Student: The target is a bacterial DUF4160 domain-containing protein: MPTILNINGFRFVIWPSDHEPPHVHVFKGKGEAKVYIGSGEMAPSFVLIHDLTKREARQIWDIVAEHQNQLLNAWEGIHGNLDN

The starting nanobody, numbered sequentially, is: QVQLVESGGGPVEAGGSLRLSCAASGRTSSIQQFAWFRQAPGKEREFLSVLNWKTGSTSIADSVKGRFTMSRDPAKITVYLQMNGLKPEDTAVYYCAAVSIPFVGAERYSKYFDDWGQGTQVTVSS

A model of the two together, with the target as the first chain:
């Protein structure tokens, strides 16, 4: 399971079996989120949140927004889709 | 910090219409979504509508689709809820909320909204 980022106890994972649009799975303890990464002027958005606090959701969003290009590059590297 | 002030509630007869307003002030540049919720006495808070502040696109809960419409005035940093064909079961306190994190399916994630207005009462008589 390729971990792309590990920050503040959050693991950011992109699975090879995932499908578009580009997204990242986030884990901390029992907590889980799925976040559309966005691109350019499109901000990240939460698709799913389980067992995470409001503060943790804020932290996750800030990290995805800050590392948006890195996460998109990782998605493309794993899924090989350069035309989108 | 964002302050939200709802207005436009009040008594109305069944079949009537009301337009609610929610004006935002303070640190409004970070707002990504506005939403309308309502809560009737003894019931859980119910999602009604969400508006993406950056695009203007909206989503309406199935229970009120066709009767309620959400809109915005970017110059006034204000969102509206137009309510038509009102029924006694629409009686509730209506809340405006704002969040700096966008959600797909915002109806499931009200506990993550950062800022809430004090609410405005809508009372629909039969």
């Amino acid at each position: 399971m390729p971990t792309i980022l590990n920050i503040n106890g959050f693991r950011f994972v992109i699975w090879p079996s995932d499908h578009e649009p580009p997204h990242v799975h986030v884990f901390k303890g029992k907590g889980e989120a799925k976040v559309y990464i966005g691109s350019g002027e499109m901000a990240p958005s939460f698709v799913l949140i389980h067992d995470l606090t409001k503060r943790e959701a804020r932290q996750i969003w800030d990290i995805v927004a800050e590392h948006q290009n890195q996460l998109l590059n990782a998605w493309e590297g794993i899924h090989g889709n350069l035309d989108n | 910090q964002v302050q939200l002030v709802e207005s436009g509630g009040g008594p109305v007869e069944a079949g009537g219409s009301l337009r609610l307003s929610c004006a935002a002030s303070g640190r409004t540049s970070s707002i990504q979504q506005f939403a309308w919720f309502r809560q009737a006495p003894g019931k859980e808070r119910e999602f009604l509508s969400v508006l993406n502040w950056k695009t203007g696109s909206t989503s309406i809960a199935d229970s009120v689709k066709g009767r309620f419409t959400m809109s915005r005035d970017p110059a006034k940093i204000t969102v509206y809820l137009q309510m038509n064909g009102l029924k006694p079961e629409d009686t509730a306190v209506y809340y405006c909320a704002a969040v700096s994190i966008p959600f797909v399916g915002a109806e499931r994630y009200s506990k993550y909204f950062d800022d809430w207005g004090q609410g405005t009462q809508v009372t629909v008589s039969s």

All structures and binding outcomes here come from computation, not experiment.

What happens with Val104→Asp in the binder's CDR3?

Tutor: Val104 rests against the target's Tyr36 and Val47 and shares a backbone hydrogen bond with its Phe46. The swap is a predicted loss. No reliable bound arrangement emerges, probably because a charged carboxylate is costly to bury on this nonpolar patch.

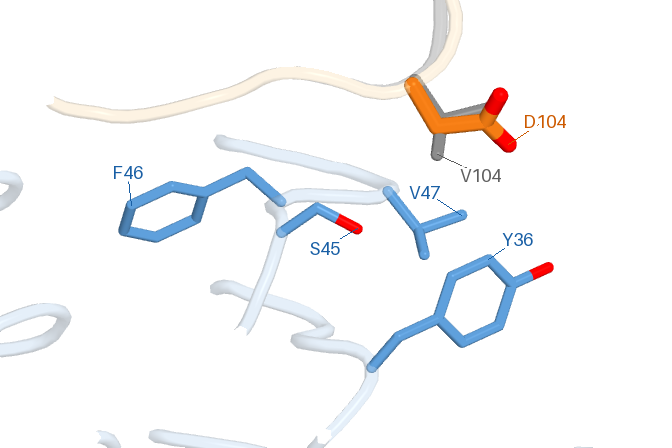
Val104→Asp near target Tyr36, Phe46 and Val47, with the old side chain gray, the new one orange and target residues blue. Each close-up shows one of several predicted models, with close polar atoms joined by dashes; some don't hold up in repeat predictions, and the text doesn't count them.

Student: What about Ser100→Gln + Tyr109→Met, also in CDR3?

Tutor: Ser100 hydrogen-bonds to target Arg58, while Tyr109 bonds to the backbone of target Val47 and leans on Ile49. Predicted affinity decreases. The candidate cannot be placed with confidence. Methionine lacks tyrosine's hydroxyl and glutamine may be too long, so either could be responsible.

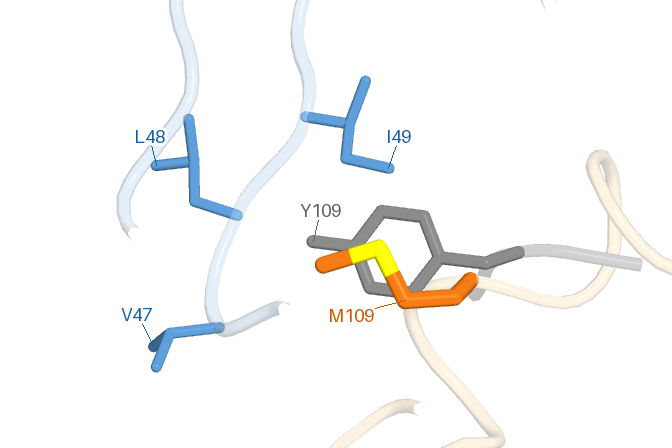
Tyr109→Met beside target Val47, Leu48 and Ile49.

Student: And Pro102→Leu + Phe113→Leu, in the same loop?

Tutor: Pro102 touches target Ser45 and Trp61 and pairs with the Phe46 backbone. Phe113 uses its own backbone to hydrogen-bond to target Lys54. Predicted affinity is about unchanged, so the starting design stays. Leu102 keeps the backbone pairing and meets target Ala43 and Ser45, while Leu113 has no lasting contact. The swaps could be neutral, or could cancel out.

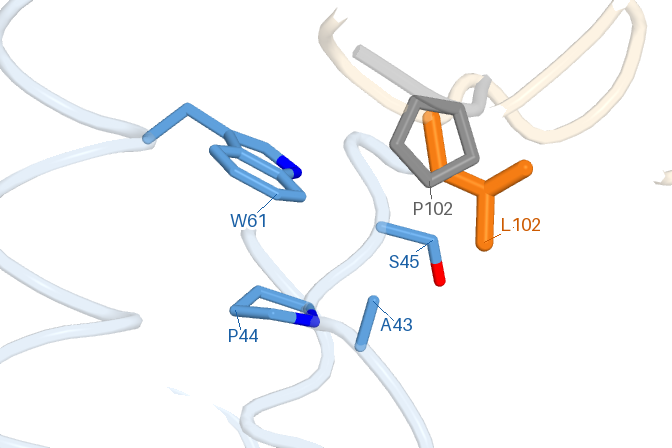
Pro102→Leu among target Ala43, Pro44, Ser45 and Trp61.

Student: How does Phe103→Tyr fare?

Tutor: Phe103 lies against target Phe46. This candidate is less likely to bind, by the model, and has no dependable pose. Only a hydroxyl is added, which suggests that the spot dislikes extra polarity or length.

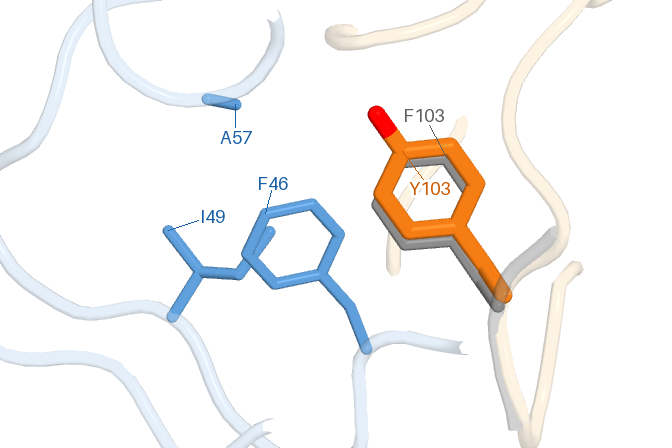
Phe103→Tyr near target Phe46, Ile49 and Ala57.

Student: What does Tyr109→Leu + Tyr112→Gln do?

Tutor: Tyr109 contacts target Val47 and Ile49. Tyr112, further along CDR3, nestles among target Ile49, Thr53, Lys54 and Ala57 and hydrogen-bonds to the Leu52 backbone. The modelled interaction gets much weaker, with no trustworthy complex. Removing two rings that combine packing with hydrogen bonding is the likely cause, though their shares can't be separated.

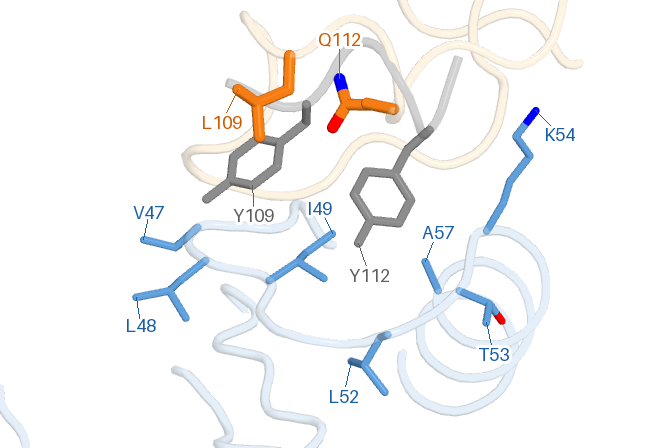
Tyr109→Leu + Tyr112→Gln laid onto the earlier pose, near target Val47, Ile49, Leu52 and Lys54.

Student: And Arg108→Pro?

Tutor: Arg108, in CDR3, only grazes target Val47. The swap is expected to reduce affinity, and the binder's placement becomes uncertain. So faint a contact hardly explains that, but proline may restrict the loop's shape.

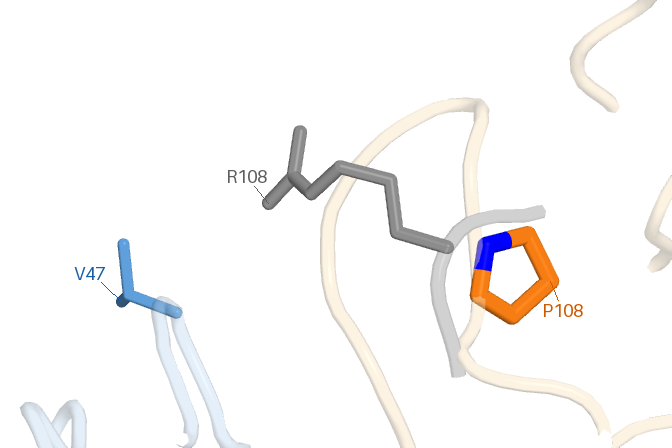
Arg108→Pro beside target Val47.

Student: What comes of combining Pro102→Leu + Phe103→Tyr?

Tutor: The original pair covers target Ser45, Phe46 and Trp61. The result is a large predicted loss, without a convincing pose. Tyr103 alone costs less, so leucine apparently compounds the trouble here, perhaps because the loop accommodates tyrosine even less well without proline's stiffness.

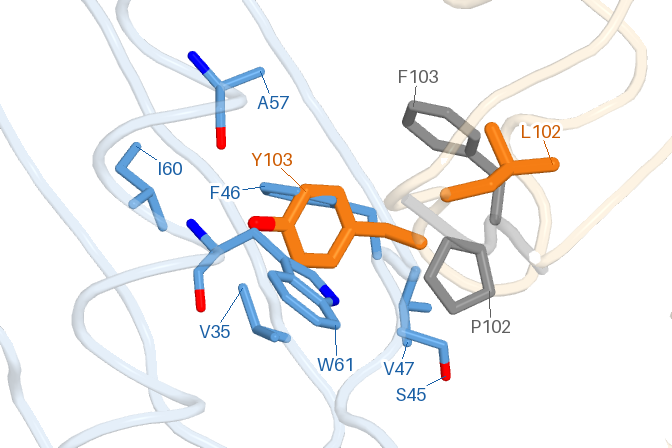
Pro102→Leu + Phe103→Tyr overlaid on the earlier pose, near target Ser45, Phe46 and Trp61.

Student: How about Ser100→Gly + Tyr112→Gln?

Tutor: Ser100 bonds to target Arg58, and Tyr112 spans the target from strand residue Ile49 to helix residues Lys54 and Ala57. Predicted affinity decreases sharply. New contacts can't be assigned, but serine's hydroxyl and tyrosine's ring are both gone. Both candidates with Gln112 fare very badly, which points to that tyrosine without isolating it.

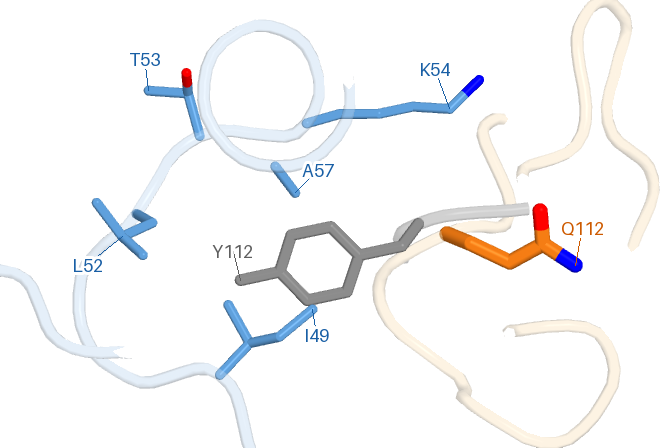
Tyr112→Gln among target Ile49, Leu52, Lys54 and Ala57.

Student: What follows from Arg108→Val + Tyr109→Trp?

Tutor: Arg108 brushes target Val47, and Tyr109 bonds to that residue's backbone while touching target Ile49. The modelled interaction gets weaker, and no clear binding mode appears. Tryptophan may be too bulky, or the branched valine may disturb the loop.

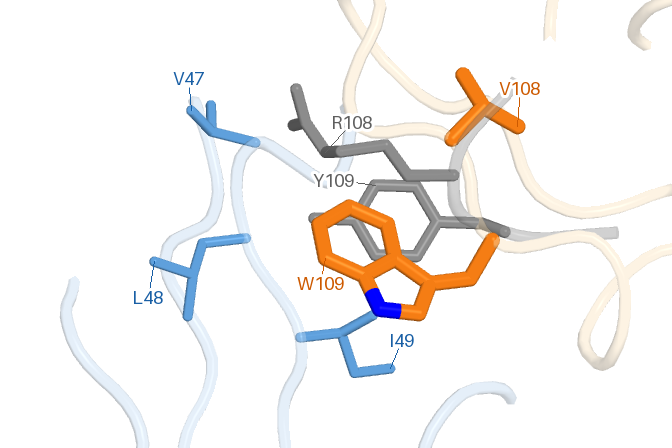
Arg108→Val + Tyr109→Trp along target Val47, Leu48 and Ile49.

Student: And Tyr109→Ile + Lys111→Asn?

Tutor: Tyr109 sits on the target's Val47 to Ile49 stretch, while Lys111 of CDR3 just skims target Leu52 and Lys54. This is a predicted loss, so the start remains the best design so far. The bound geometry is unresolved. Isoleucine probably can't match the ring's reach, although Asn111 may contribute.

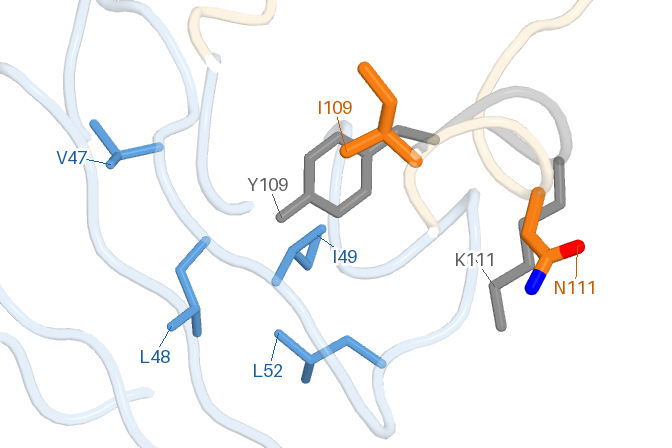
Tyr109→Ile + Lys111→Asn near target Val47, Ile49 and Leu52.

Student: What about Phe103→Leu + Lys111→Arg?

Tutor: Phe103 contacts target Phe46, and Lys111 is marginally in reach of target Leu52 and Lys54. Predicted affinity increases, making this the best design so far. Leu103 still meets Phe46, which binder Val104 now packs against too, while Arg111 only brushes Lys54. The smaller leucine may let the loop settle closer to the strand, but neither swap is tested alone.

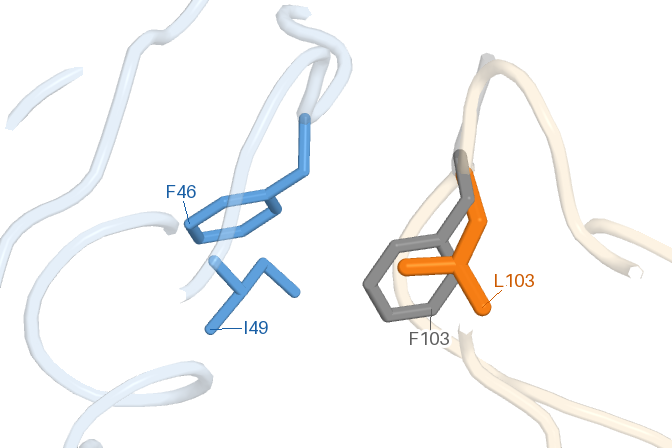
Phe103→Leu beside target Phe46 and Ile49.

Student: With those two carried forward, what does Pro102→Leu do?

Tutor: Pro102 still touches target Ser45 and Trp61 and pairs with the Phe46 backbone. The swap is expected to enhance affinity and is kept. Leu102 gives up Trp61, retains the backbone bond and spreads over target Ala43, Pro44 and Ser45. That reach plausibly helps, yet the same swap brings no predicted gain with Leu113 and a large loss with Tyr103, so its value seems to depend on the rest of the loop.

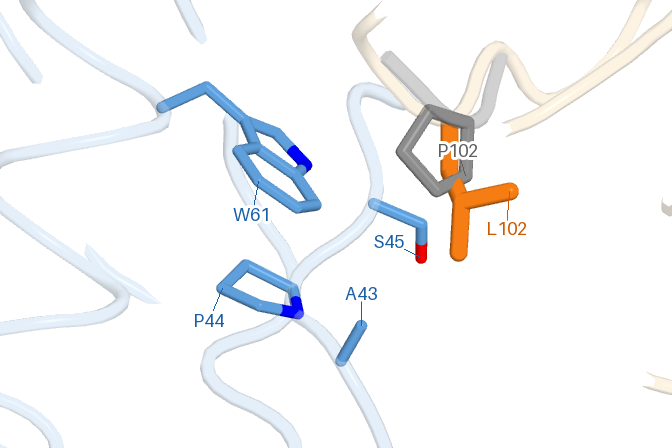
Pro102→Leu with target Ala43, Pro44, Ser45 and Trp61.

Student: How does Tyr109→Trp + Phe113→Tyr compare with that design?

Tutor: Tyr109 now lies on target Leu48 and Ile49, and the Phe113 backbone bonds to target Lys54. By the model, this candidate is far less likely to bind. The contacts don't explain it: they all persist, and binder Asp114 even gains a salt bridge to target Arg58. Trp109 appears in two losing candidates, which makes it a suspect only.

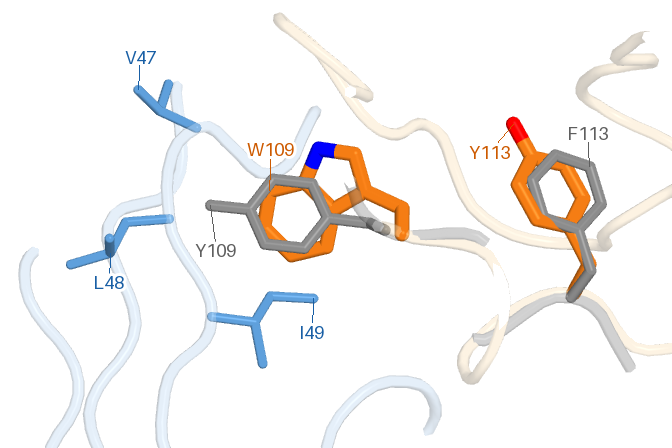
Tyr109→Trp + Phe113→Tyr with target Val47, Leu48 and Ile49.

Student: And Ser100→Asp + Leu103→Thr?

Tutor: Ser100 now touches target Arg58 and hydrogen-bonds to it through both side chain and backbone. Leu103 rests on target Phe46. A large predicted loss follows, with no credible pose. Aspartate near arginine looks attractive, but it may not fit serine's geometry, and the small, polar threonine probably covers Phe46 poorly.

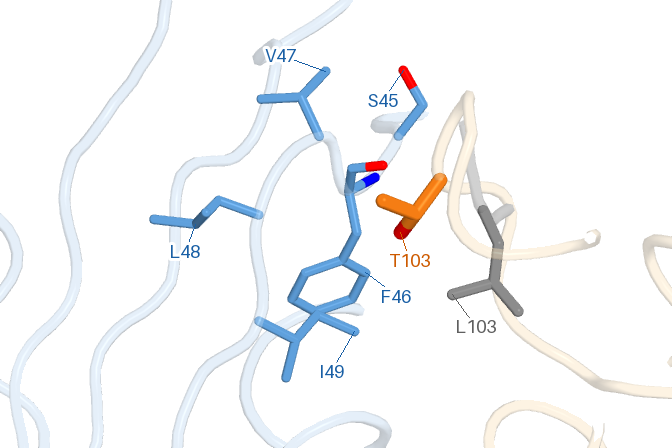
Leu103→Thr laid onto the earlier pose, beside target Ser45 through Ile49.

Student: What happens with Tyr112→Trp?

Tutor: Tyr112 fits against target Ile49, Lys54 and Ala57 and bonds to the Leu52 backbone. The swap is expected to reduce affinity greatly. Tryptophan touches all four but loses the hydrogen bond. Elsewhere, binder Leu102, Val104 and Tyr109 lose their packing with target Pro44, Phe46 and Ile49 respectively, while binder Val104 and Ala106 pick up target Ser45 and Ile49. The larger ring seems to shift the loop.

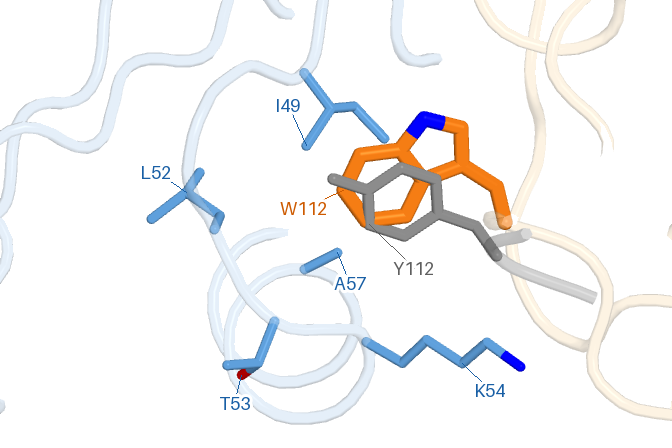
Tyr112→Trp among target Ile49, Leu52, Lys54 and Ala57.

Student: What about Val99→Ile + Gly105→Phe?

Tutor: Neither of these CDR3 residues has a consistent target contact. The modelled interaction gets much stronger, and both swaps join the best design so far. Phe105 settles on target Val47, binder Val104 adds target Ser45, and Ile99 still has no regular partner. Covering the nonpolar Val47 with a ring is a plausible reason, though Ile99 could help by supporting the loop.

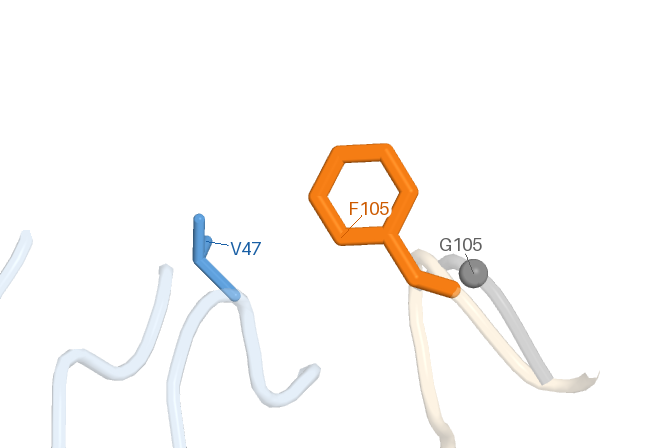
Gly105→Phe beside target Val47.

Student: And Tyr109→Phe?

Tutor: Here Tyr109 lies on target Leu48 and Ile49 and hydrogen-bonds to the Ile49 backbone. Predicted affinity holds roughly level, so tyrosine stays. Phe109 keeps the packing without that bond, and the backbone of binder Ser100 gains a bond to target Arg58. The ring appears to matter more than its hydroxyl.

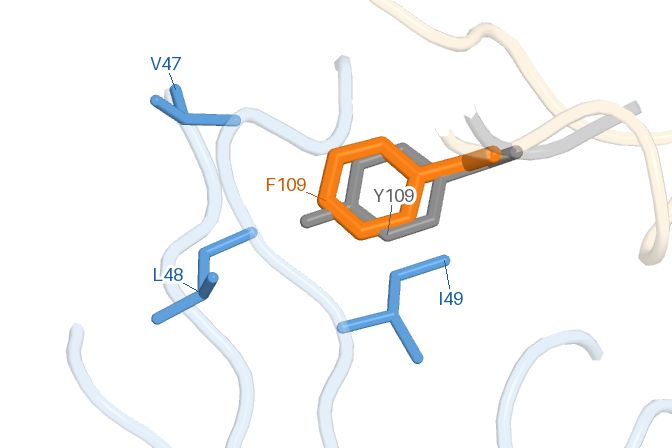
Tyr109→Phe along target Val47, Leu48 and Ile49.

Student: Which design comes out best overall?

Tutor: The one with Val99→Ile + Pro102→Leu + Phe103→Leu + Gly105→Phe + Lys111→Arg, a large predicted gain over the start with a confidently modelled interface: QVQLVESGGGPVEAGGSLRLSCAASGRTSSIQQFAWFRQAPGKEREFLSVLNWKTGSTSIADSVKGRFTMSRDPAKITVYLQMNGLKPEDTAVYYCAAISILLVFAERYSRYFDDWGQGTQVTVSS

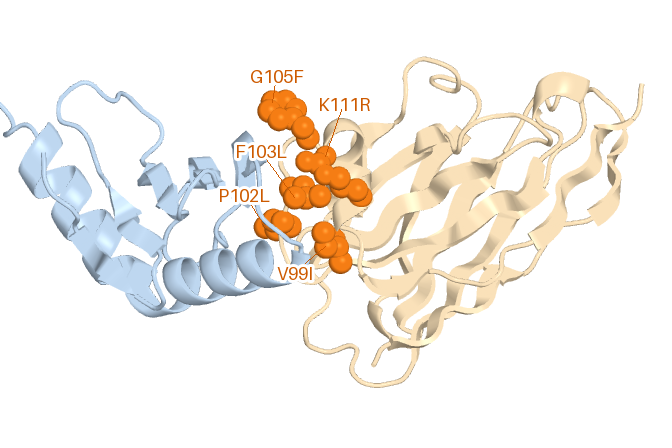
The final complex, with the target pale blue, the binder pale orange and the changed side chains as orange spheres.

Student: So what does this target want from a binder?

Tutor: The predictions favor a largely nonpolar CDR3 laid along the target's strand from Ser45 to Ile49. Binder Leu102 and Val104 pair with the backbone of target Phe46, and their side chains, together with Phe105, cover the surface from target Ala43 to Val47. At binder position 103, the favored designs carry leucine.

Further along, they favor a tyrosine or phenylalanine ring at binder 109, over target Leu48 and Ile49, and tyrosine at 112, which both packs and bonds to the target's Leu52 backbone. On the target's helix, binder Ile101 meets Arg58 and Trp61, Gln32 of CDR1 touches Trp61, the Phe113 backbone bonds to Lys54, and Asp114 forms a salt bridge with Arg58.

Single swaps argue against aspartate at binder 104, tyrosine at 103, proline at 108 and tryptophan at 112. Replacing Ser100, or putting tryptophan or a nonaromatic residue at 109, also accompanies predicted losses, though that evidence comes only from paired swaps.